Researcher: The target is the flagella synthesis protein FlgN from Desulfuromonadia: MDILLEKSLDQYRQIIEHAGQLEQLLSNGDPEQLRQYTMRLNQLQEEAGLHDQQLLAEIARDSARWQAHPLFQQRMQLLEQIMEMNNLLLPRIHGMMAVTGAELAQLKEGRTALSGYHPNAGRPKKSIRGVG

The starting binder is a nanobody, numbered sequentially rather than by an antibody scheme: QVQLVESGGGLAKPGGSLRLSCVATGTIDKIYAMGWYRQAPGKDRELVATIANDGNTTYADSVKGRFTISRDDAKNAVYLQMSDLKSEDTAVYYCNILAQEGSRGRYYGFDFWGQGTRVTVSS

Computed backbone of the complex, before any changes:
């Protein structure tokens, strides 16, 4: 389990780092670099979503234990950051890349965007008592 | 965005019964596990019961034989049938769902929590 959680954390850290670099490109307006970084961000997020399927399947075998684990709670904090970054970045990417709609359409059509997630809705504490 | 709505809490006498319900709304791709937790005043939140995709259930020792967890995947719902209620069952009960949210082309694994429903057991 720790290997699966650590991989998820590493993937999420890579997404956050890459999105920060992409945000800087939005400020300076280099369309070719913006396109390349957007495609890479899409790939990283798609890979993380596929890994999450494996991770959640294993967590579900003993969910109370693994949802209380410090690495899982750290993962949820990173995922909150990713959701906020996606909400802020996607409209700006769309605006900057309107003339290259094929690349933007691929960003929208991969695994679906995470807009609308609110990870703190009903998550009352960072610790969860489990049986594990 | 996913929202969990709990219902069915309230006041019960010792030996009574209550049925808690929790319905998830929003763009849920797949649910991997569902559960009920509770928090009594001044206490840490504790596990009550879980149910996984394969139907496997786990119960806290304090509720075994009295409580039954079940799920309805068509409604994205989880239920807790509470029987033979005791004063120590008094708490706020929270539902929890472990799922992937499908929204705008991305799917990530989250734990989702309800706002809680109060159960009071008193003479």

Where does it sit?

Modeller: On a helical face of the target, with hydrophobic L56, F72, M76 and L79 among polar N42, Q45, D52, Q67 and R75. The binder's CDR3 loop supplies most contacts, helped by CDR1 and the framework. Every structure and outcome here is computed, not measured.

Researcher: Take the binder swaps T to I at position 58, G to F at 109 and F to L at 112.

Modeller: Predicted affinity is far lower, with no reliable placement. Of these residues, only G109 has steady contacts, hydrogen bonding through its backbone to target D52 and R75. A ring there may crowd those bonds.

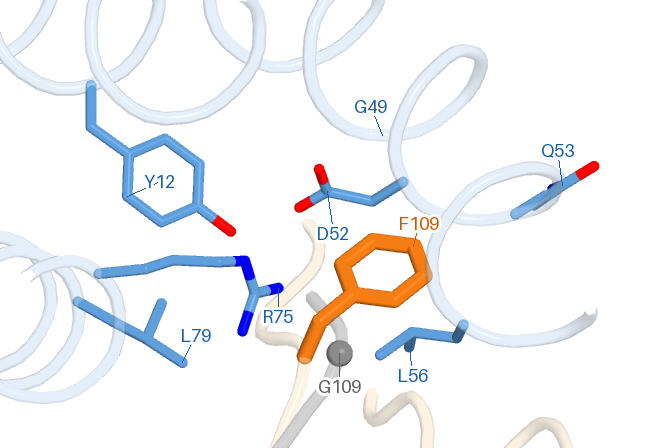
G to F at 109 near target D52 and R75, with the old side chain gray, the new orange and target residues blue. Dashes in these pictures mark polar contacts in a single prediction; the description keeps to bonds found in a majority of the models.

Researcher: Y to D at position 32, S to I at 103 and Y to I at 108?

Modeller: Much lower predicted affinity, and the docking is uncertain. The binder gives up Y32's ring against target L56 and A57, and Y108's ring against target Y12, Q45 and L79, plus its hydrogen bond to Q45. Either loss could matter.

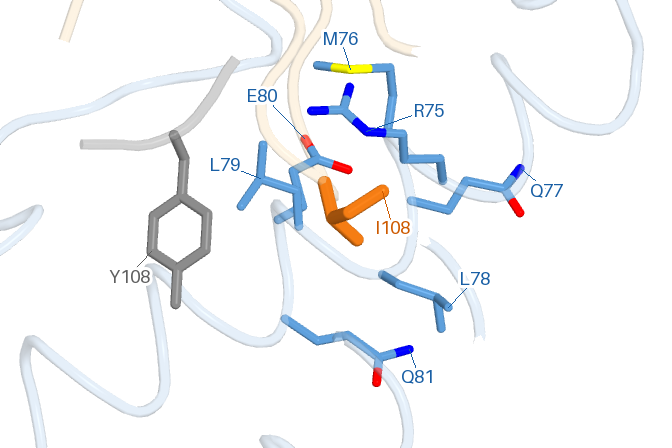
Y to I at 108, overlaid on the earlier pose, with target M76 and L79.

Researcher: G to D at position 105 with Y to W at 108?

Modeller: Predicted affinity is lower. Tryptophan extends to target I82 and M83 but lacks tyrosine's bond to Q45, while D105 finds no partner. The binder moves, and its Q100 loses target G49 and Q53. Extra hydrophobic surface may not repay lost hydrogen bonds.

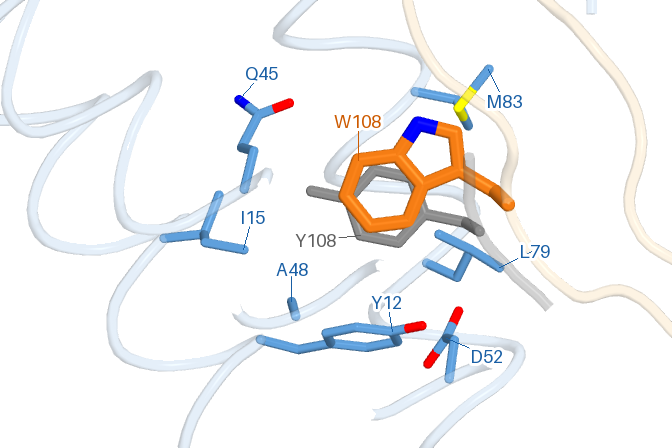
Y to W at 108 among target Y12, Q45, L79 and M83.

Researcher: Y to I at position 32, L to E at 98 and R to I at 106?

Modeller: This gives far lower predicted affinity and no dependable complex. L98 normally nestles against target L56, I59 and F72, where burying a charge is probably costly. Isoleucine also cannot reproduce R106's hydrogen bond to target N42.

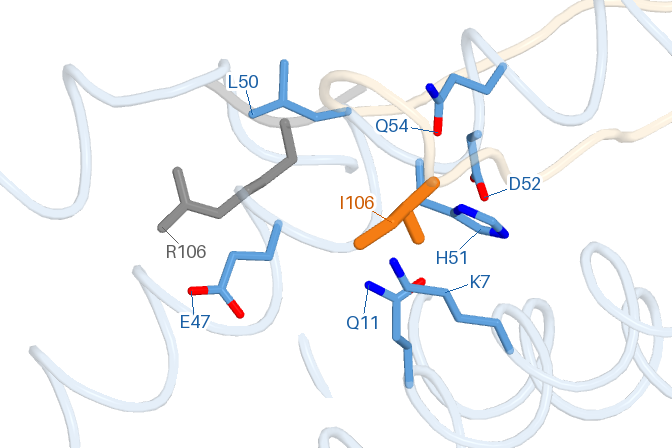
R to I at 106, overlaid on the earlier pose, with target E47, L50 and H51.

Researcher: L to W at position 98, S to P at 103 and Y to H at 108?

Modeller: Predicted affinity is much lower, with the placement unresolved. Tryptophan may overfill leucine's niche, proline restricts the loop, and histidine is shorter than tyrosine. Their effects cannot be separated.

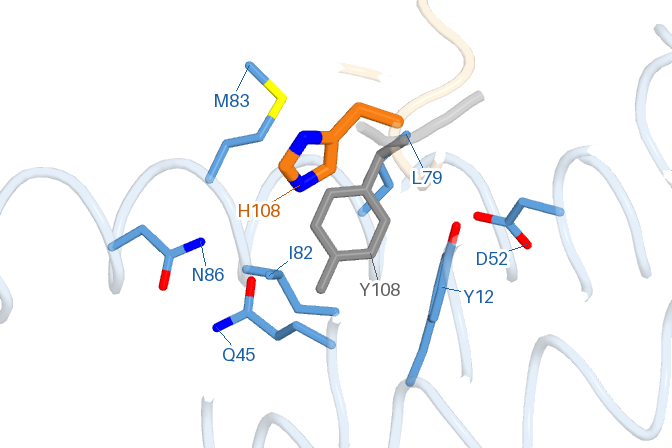
Y to H at 108 near target Y12, Q45 and L79.

Researcher: A to L at position 99, G to L at 102 and G to M at 105?

Modeller: Far lower predicted affinity, without a trustworthy fit. A99 only grazes target L56 and neither glycine holds the target, so contacts explain little. The loop may need their flexibility.

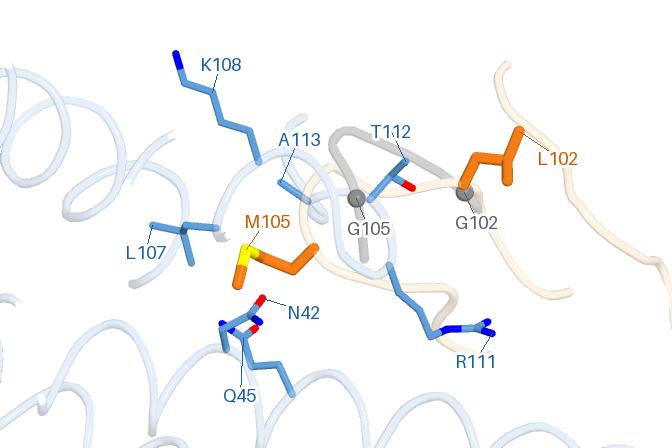
G to M at 105 and G to L at 102, overlaid on the earlier pose, with target N42 and Q45.

Researcher: Q to S at position 100 and G to N at 105?

Modeller: Predicted affinity comes out lower. Glutamine hydrogen bonds to the backbone of target G49 and rests on Q53; serine, apparently too short, just brushes L56. N105 adds no contact, and binder L98 slips off target F72.

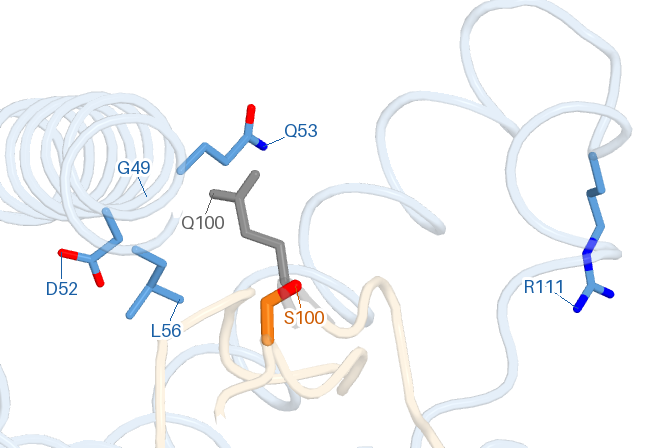
Q to S at 100 beside target G49, Q53 and L56.

Researcher: R to S at position 104, Y to V at 107 and Y to Q at 108?

Modeller: Predicted affinity is far lower. V107 moves into the patch around target Y12 and L79, which Q108 largely vacates. Binder D111 gains a hydrogen bond to target Q67, but the bonds to target Q45, G49 and D52 go. Valine seems a poor stand-in for the ring.

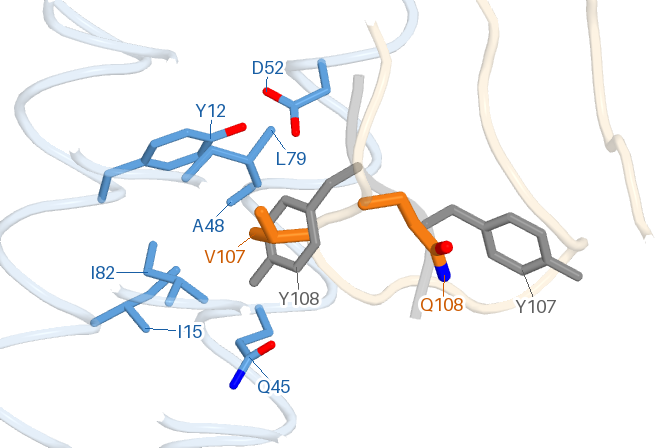
Y to Q at 108 and Y to V at 107 near target Y12, Q45 and L79.

Researcher: S to F at position 103 and F to Y at 112?

Modeller: Lower predicted affinity. Neither position engages the target before or after, but the binder shifts and its Q100 leaves target Q53, so the effect looks indirect. The start remains the working design.

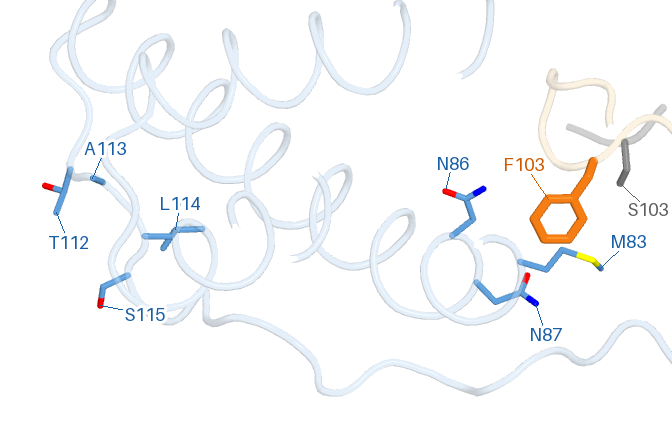
S to F at 103 with target M83, N86 and N87.

Researcher: R to Y at position 106, Y to D at 107 and F to E at 112?

Modeller: Predicted affinity is far higher, and this becomes the working design. Y106 keeps arginine's hydrogen bond to target N42 and contact with Q45, and adds E46, plausibly because a ring lies well along the helix. D107 skims target G49 and D52; E112 has no lasting contact. Binder D111 gains a bond to target Q67, while F110 leaves target L79 and M83. No single swap can take the credit.

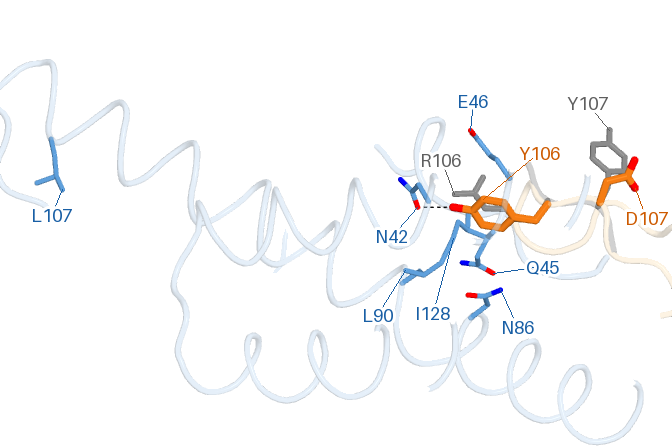
R to Y at 106 and Y to D at 107 with target N42, Q45 and E46.

Researcher: S to G at position 103 and D to Q at 107?

Modeller: Predicted affinity is higher, so both join the working design. The binder resettles, but these positions' contacts stay the same and don't explain the gain. Glutamine may relieve repulsion from target D52, or glycine may ease the loop's turn.

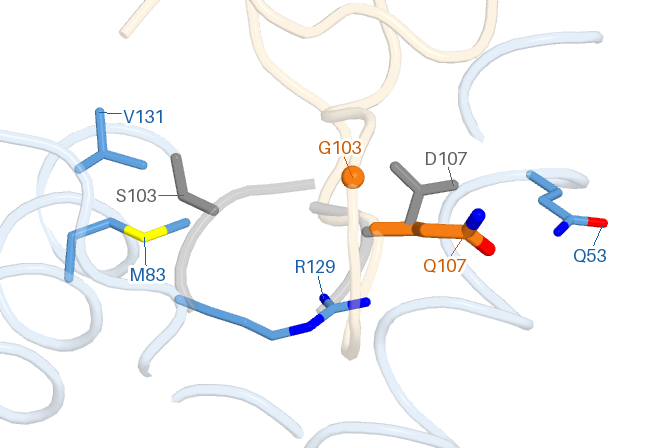
D to Q at 107 and S to G at 103 with target Q53 and M83.

Researcher: R to T at position 104, G to N at 105 and Y to M at 108?

Modeller: This step has lower predicted affinity. In the working design, Y108 also reaches target I15, I82 and M83. Methionine keeps much of that patch but loses I15, M83 and the Q45 bond, and N105 only brushes M83. Hydrophobicity alone seems insufficient at 108.

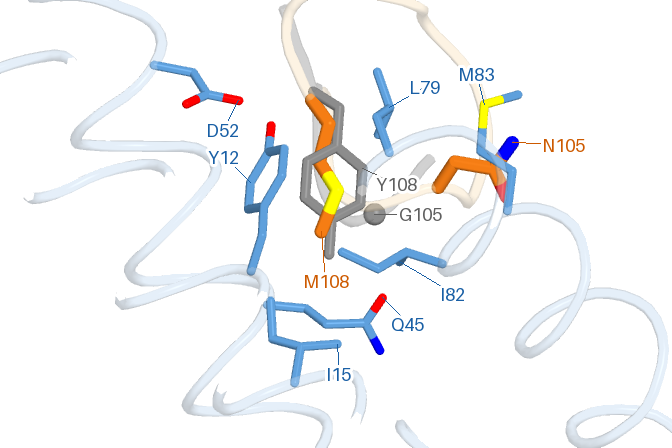
Y to M at 108 and G to N at 105 near target Y12, I15 and Q45.

Researcher: L to I at position 98, A to S at 99 and R to Y at 104?

Modeller: Predicted affinity is much lower. Y104 finds target M83, N86, N87 and L90, and binder Y37 bonds to target Q67. But I98 keeps only target L56 and Q67, losing I59, A60 and F72. Its earlier branching probably fits this niche less well.

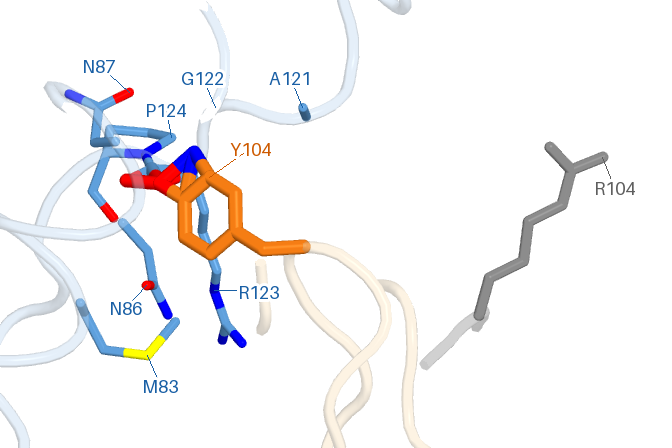
R to Y at 104, the old binder overlaid on the new pose, with target M83, N86 and N87.

Researcher: Y to F at position 32, Q to H at 100 and Q to Y at 107?

Modeller: Far lower predicted affinity. F32 keeps its contacts and adds target Q53, H100 preserves glutamine's, and Y107 bonds to target R123, outside the main site. The binder shifts, but the contacts don't account for the drop.

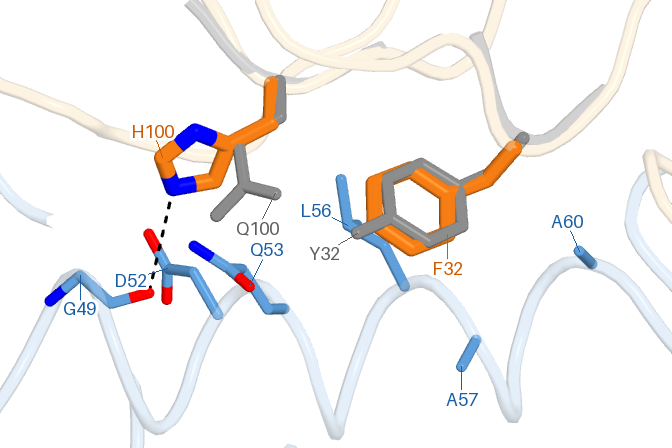
Y to F at 32 and Q to H at 100 near target G49, Q53 and L56.

Researcher: Y to E at position 32, G to P at 105 and G to A at 109?

Modeller: Predicted affinity is far lower, and the binder has no convincing position. Glutamate puts charge by target L56, proline stiffens the loop, and even a methyl at 109 might disturb the backbone bonds to target D52 and R75.

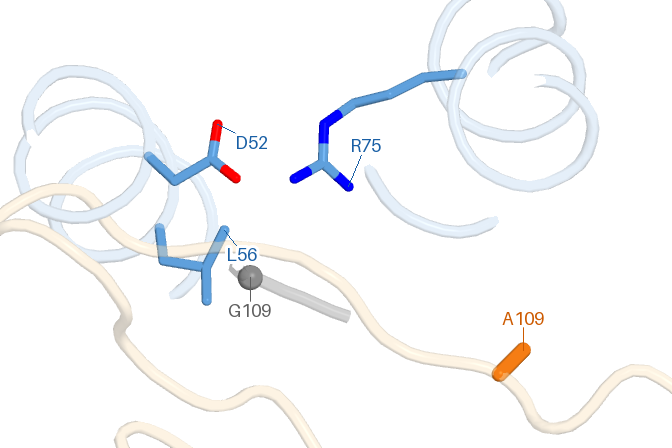
G to A at 109, overlaid on the earlier pose, with target D52, L56 and R75.

Researcher: I to T at position 97, G to V at 105 and F to W at 110?

Modeller: Much lower predicted affinity, with uncertain docking. I97 only grazes target Q67, whereas F110 leans on target M76, where tryptophan may be too bulky. Valine could also restrict the turn at 105.

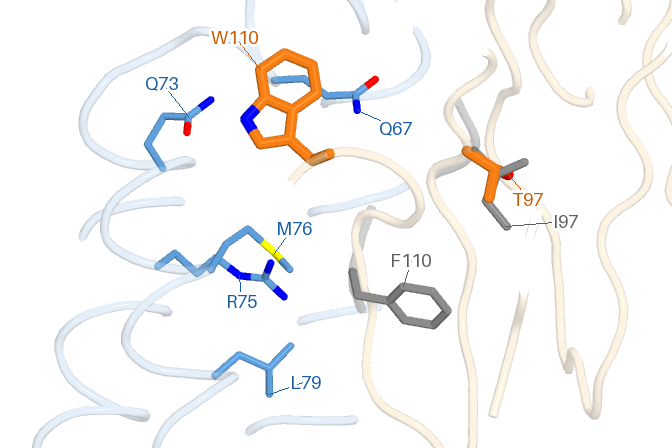
F to W at 110 and I to T at 97, overlaid on the earlier pose, with target Q67 and M76.

Researcher: G to E at position 103, R to D at 104 and Y to K at 106?

Modeller: Predicted affinity is far lower, and no clear arrangement emerges. Lysine removes the ring lying along target N42, Q45 and E46, while the acids change the loop's charge. Either could contribute.

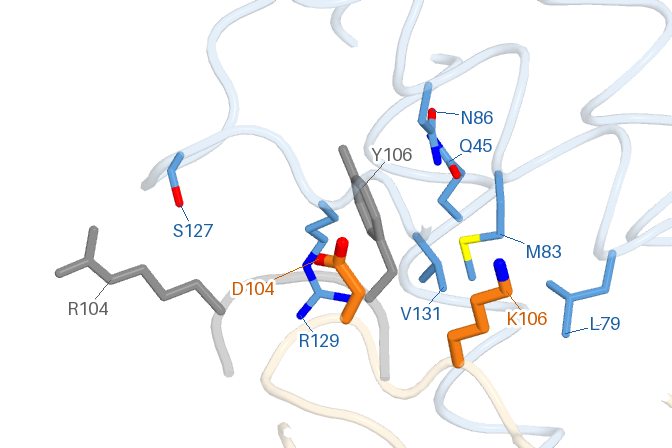
Y to K at 106 and R to D at 104, overlaid on the earlier pose, with target Q45 and N86.

Researcher: Which design comes out best?

Modeller: The one carrying G103, Y106, Q107 and E112, with a confidently modelled interface and far higher predicted affinity than the start: QVQLVESGGGLAKPGGSLRLSCVATGTIDKIYAMGWYRQAPGKDRELVATIANDGNTTYADSVKGRFTISRDDAKNAVYLQMSDLKSEDTAVYYCNILAQEGGRGYQYGFDEWGQGTRVTVSS

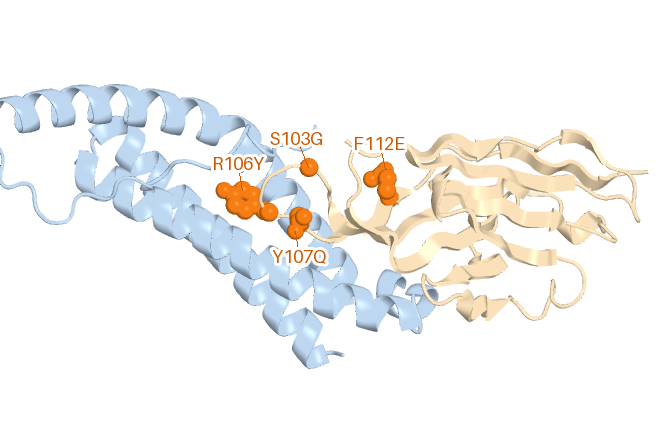
The final complex, target pale blue and binder pale orange, with changed side chains as orange spheres.

Researcher: What does this target want from a binder?

Modeller: The predictions favor tyrosine at 108, covering the target's Y12 and L79 patch while bonding to Q45, and leucine at 98 against target L56, I59 and F72. They favor Y106 along target N42 to E46, Y32 on target L56 and F110 on target M76. Hydrogen bonds frame these contacts: binder Q100 to target G49, the G109 backbone to target D52 and R75, and binder N96 and D111 to target Q67.

They favor keeping glycine at 105 and 109 and a neutral polar residue at 107. They disfavor charge at 32 or 98, replacing Y108, and extra bulk around 102 to 105. Since the swaps come in groups, each preference is an inference.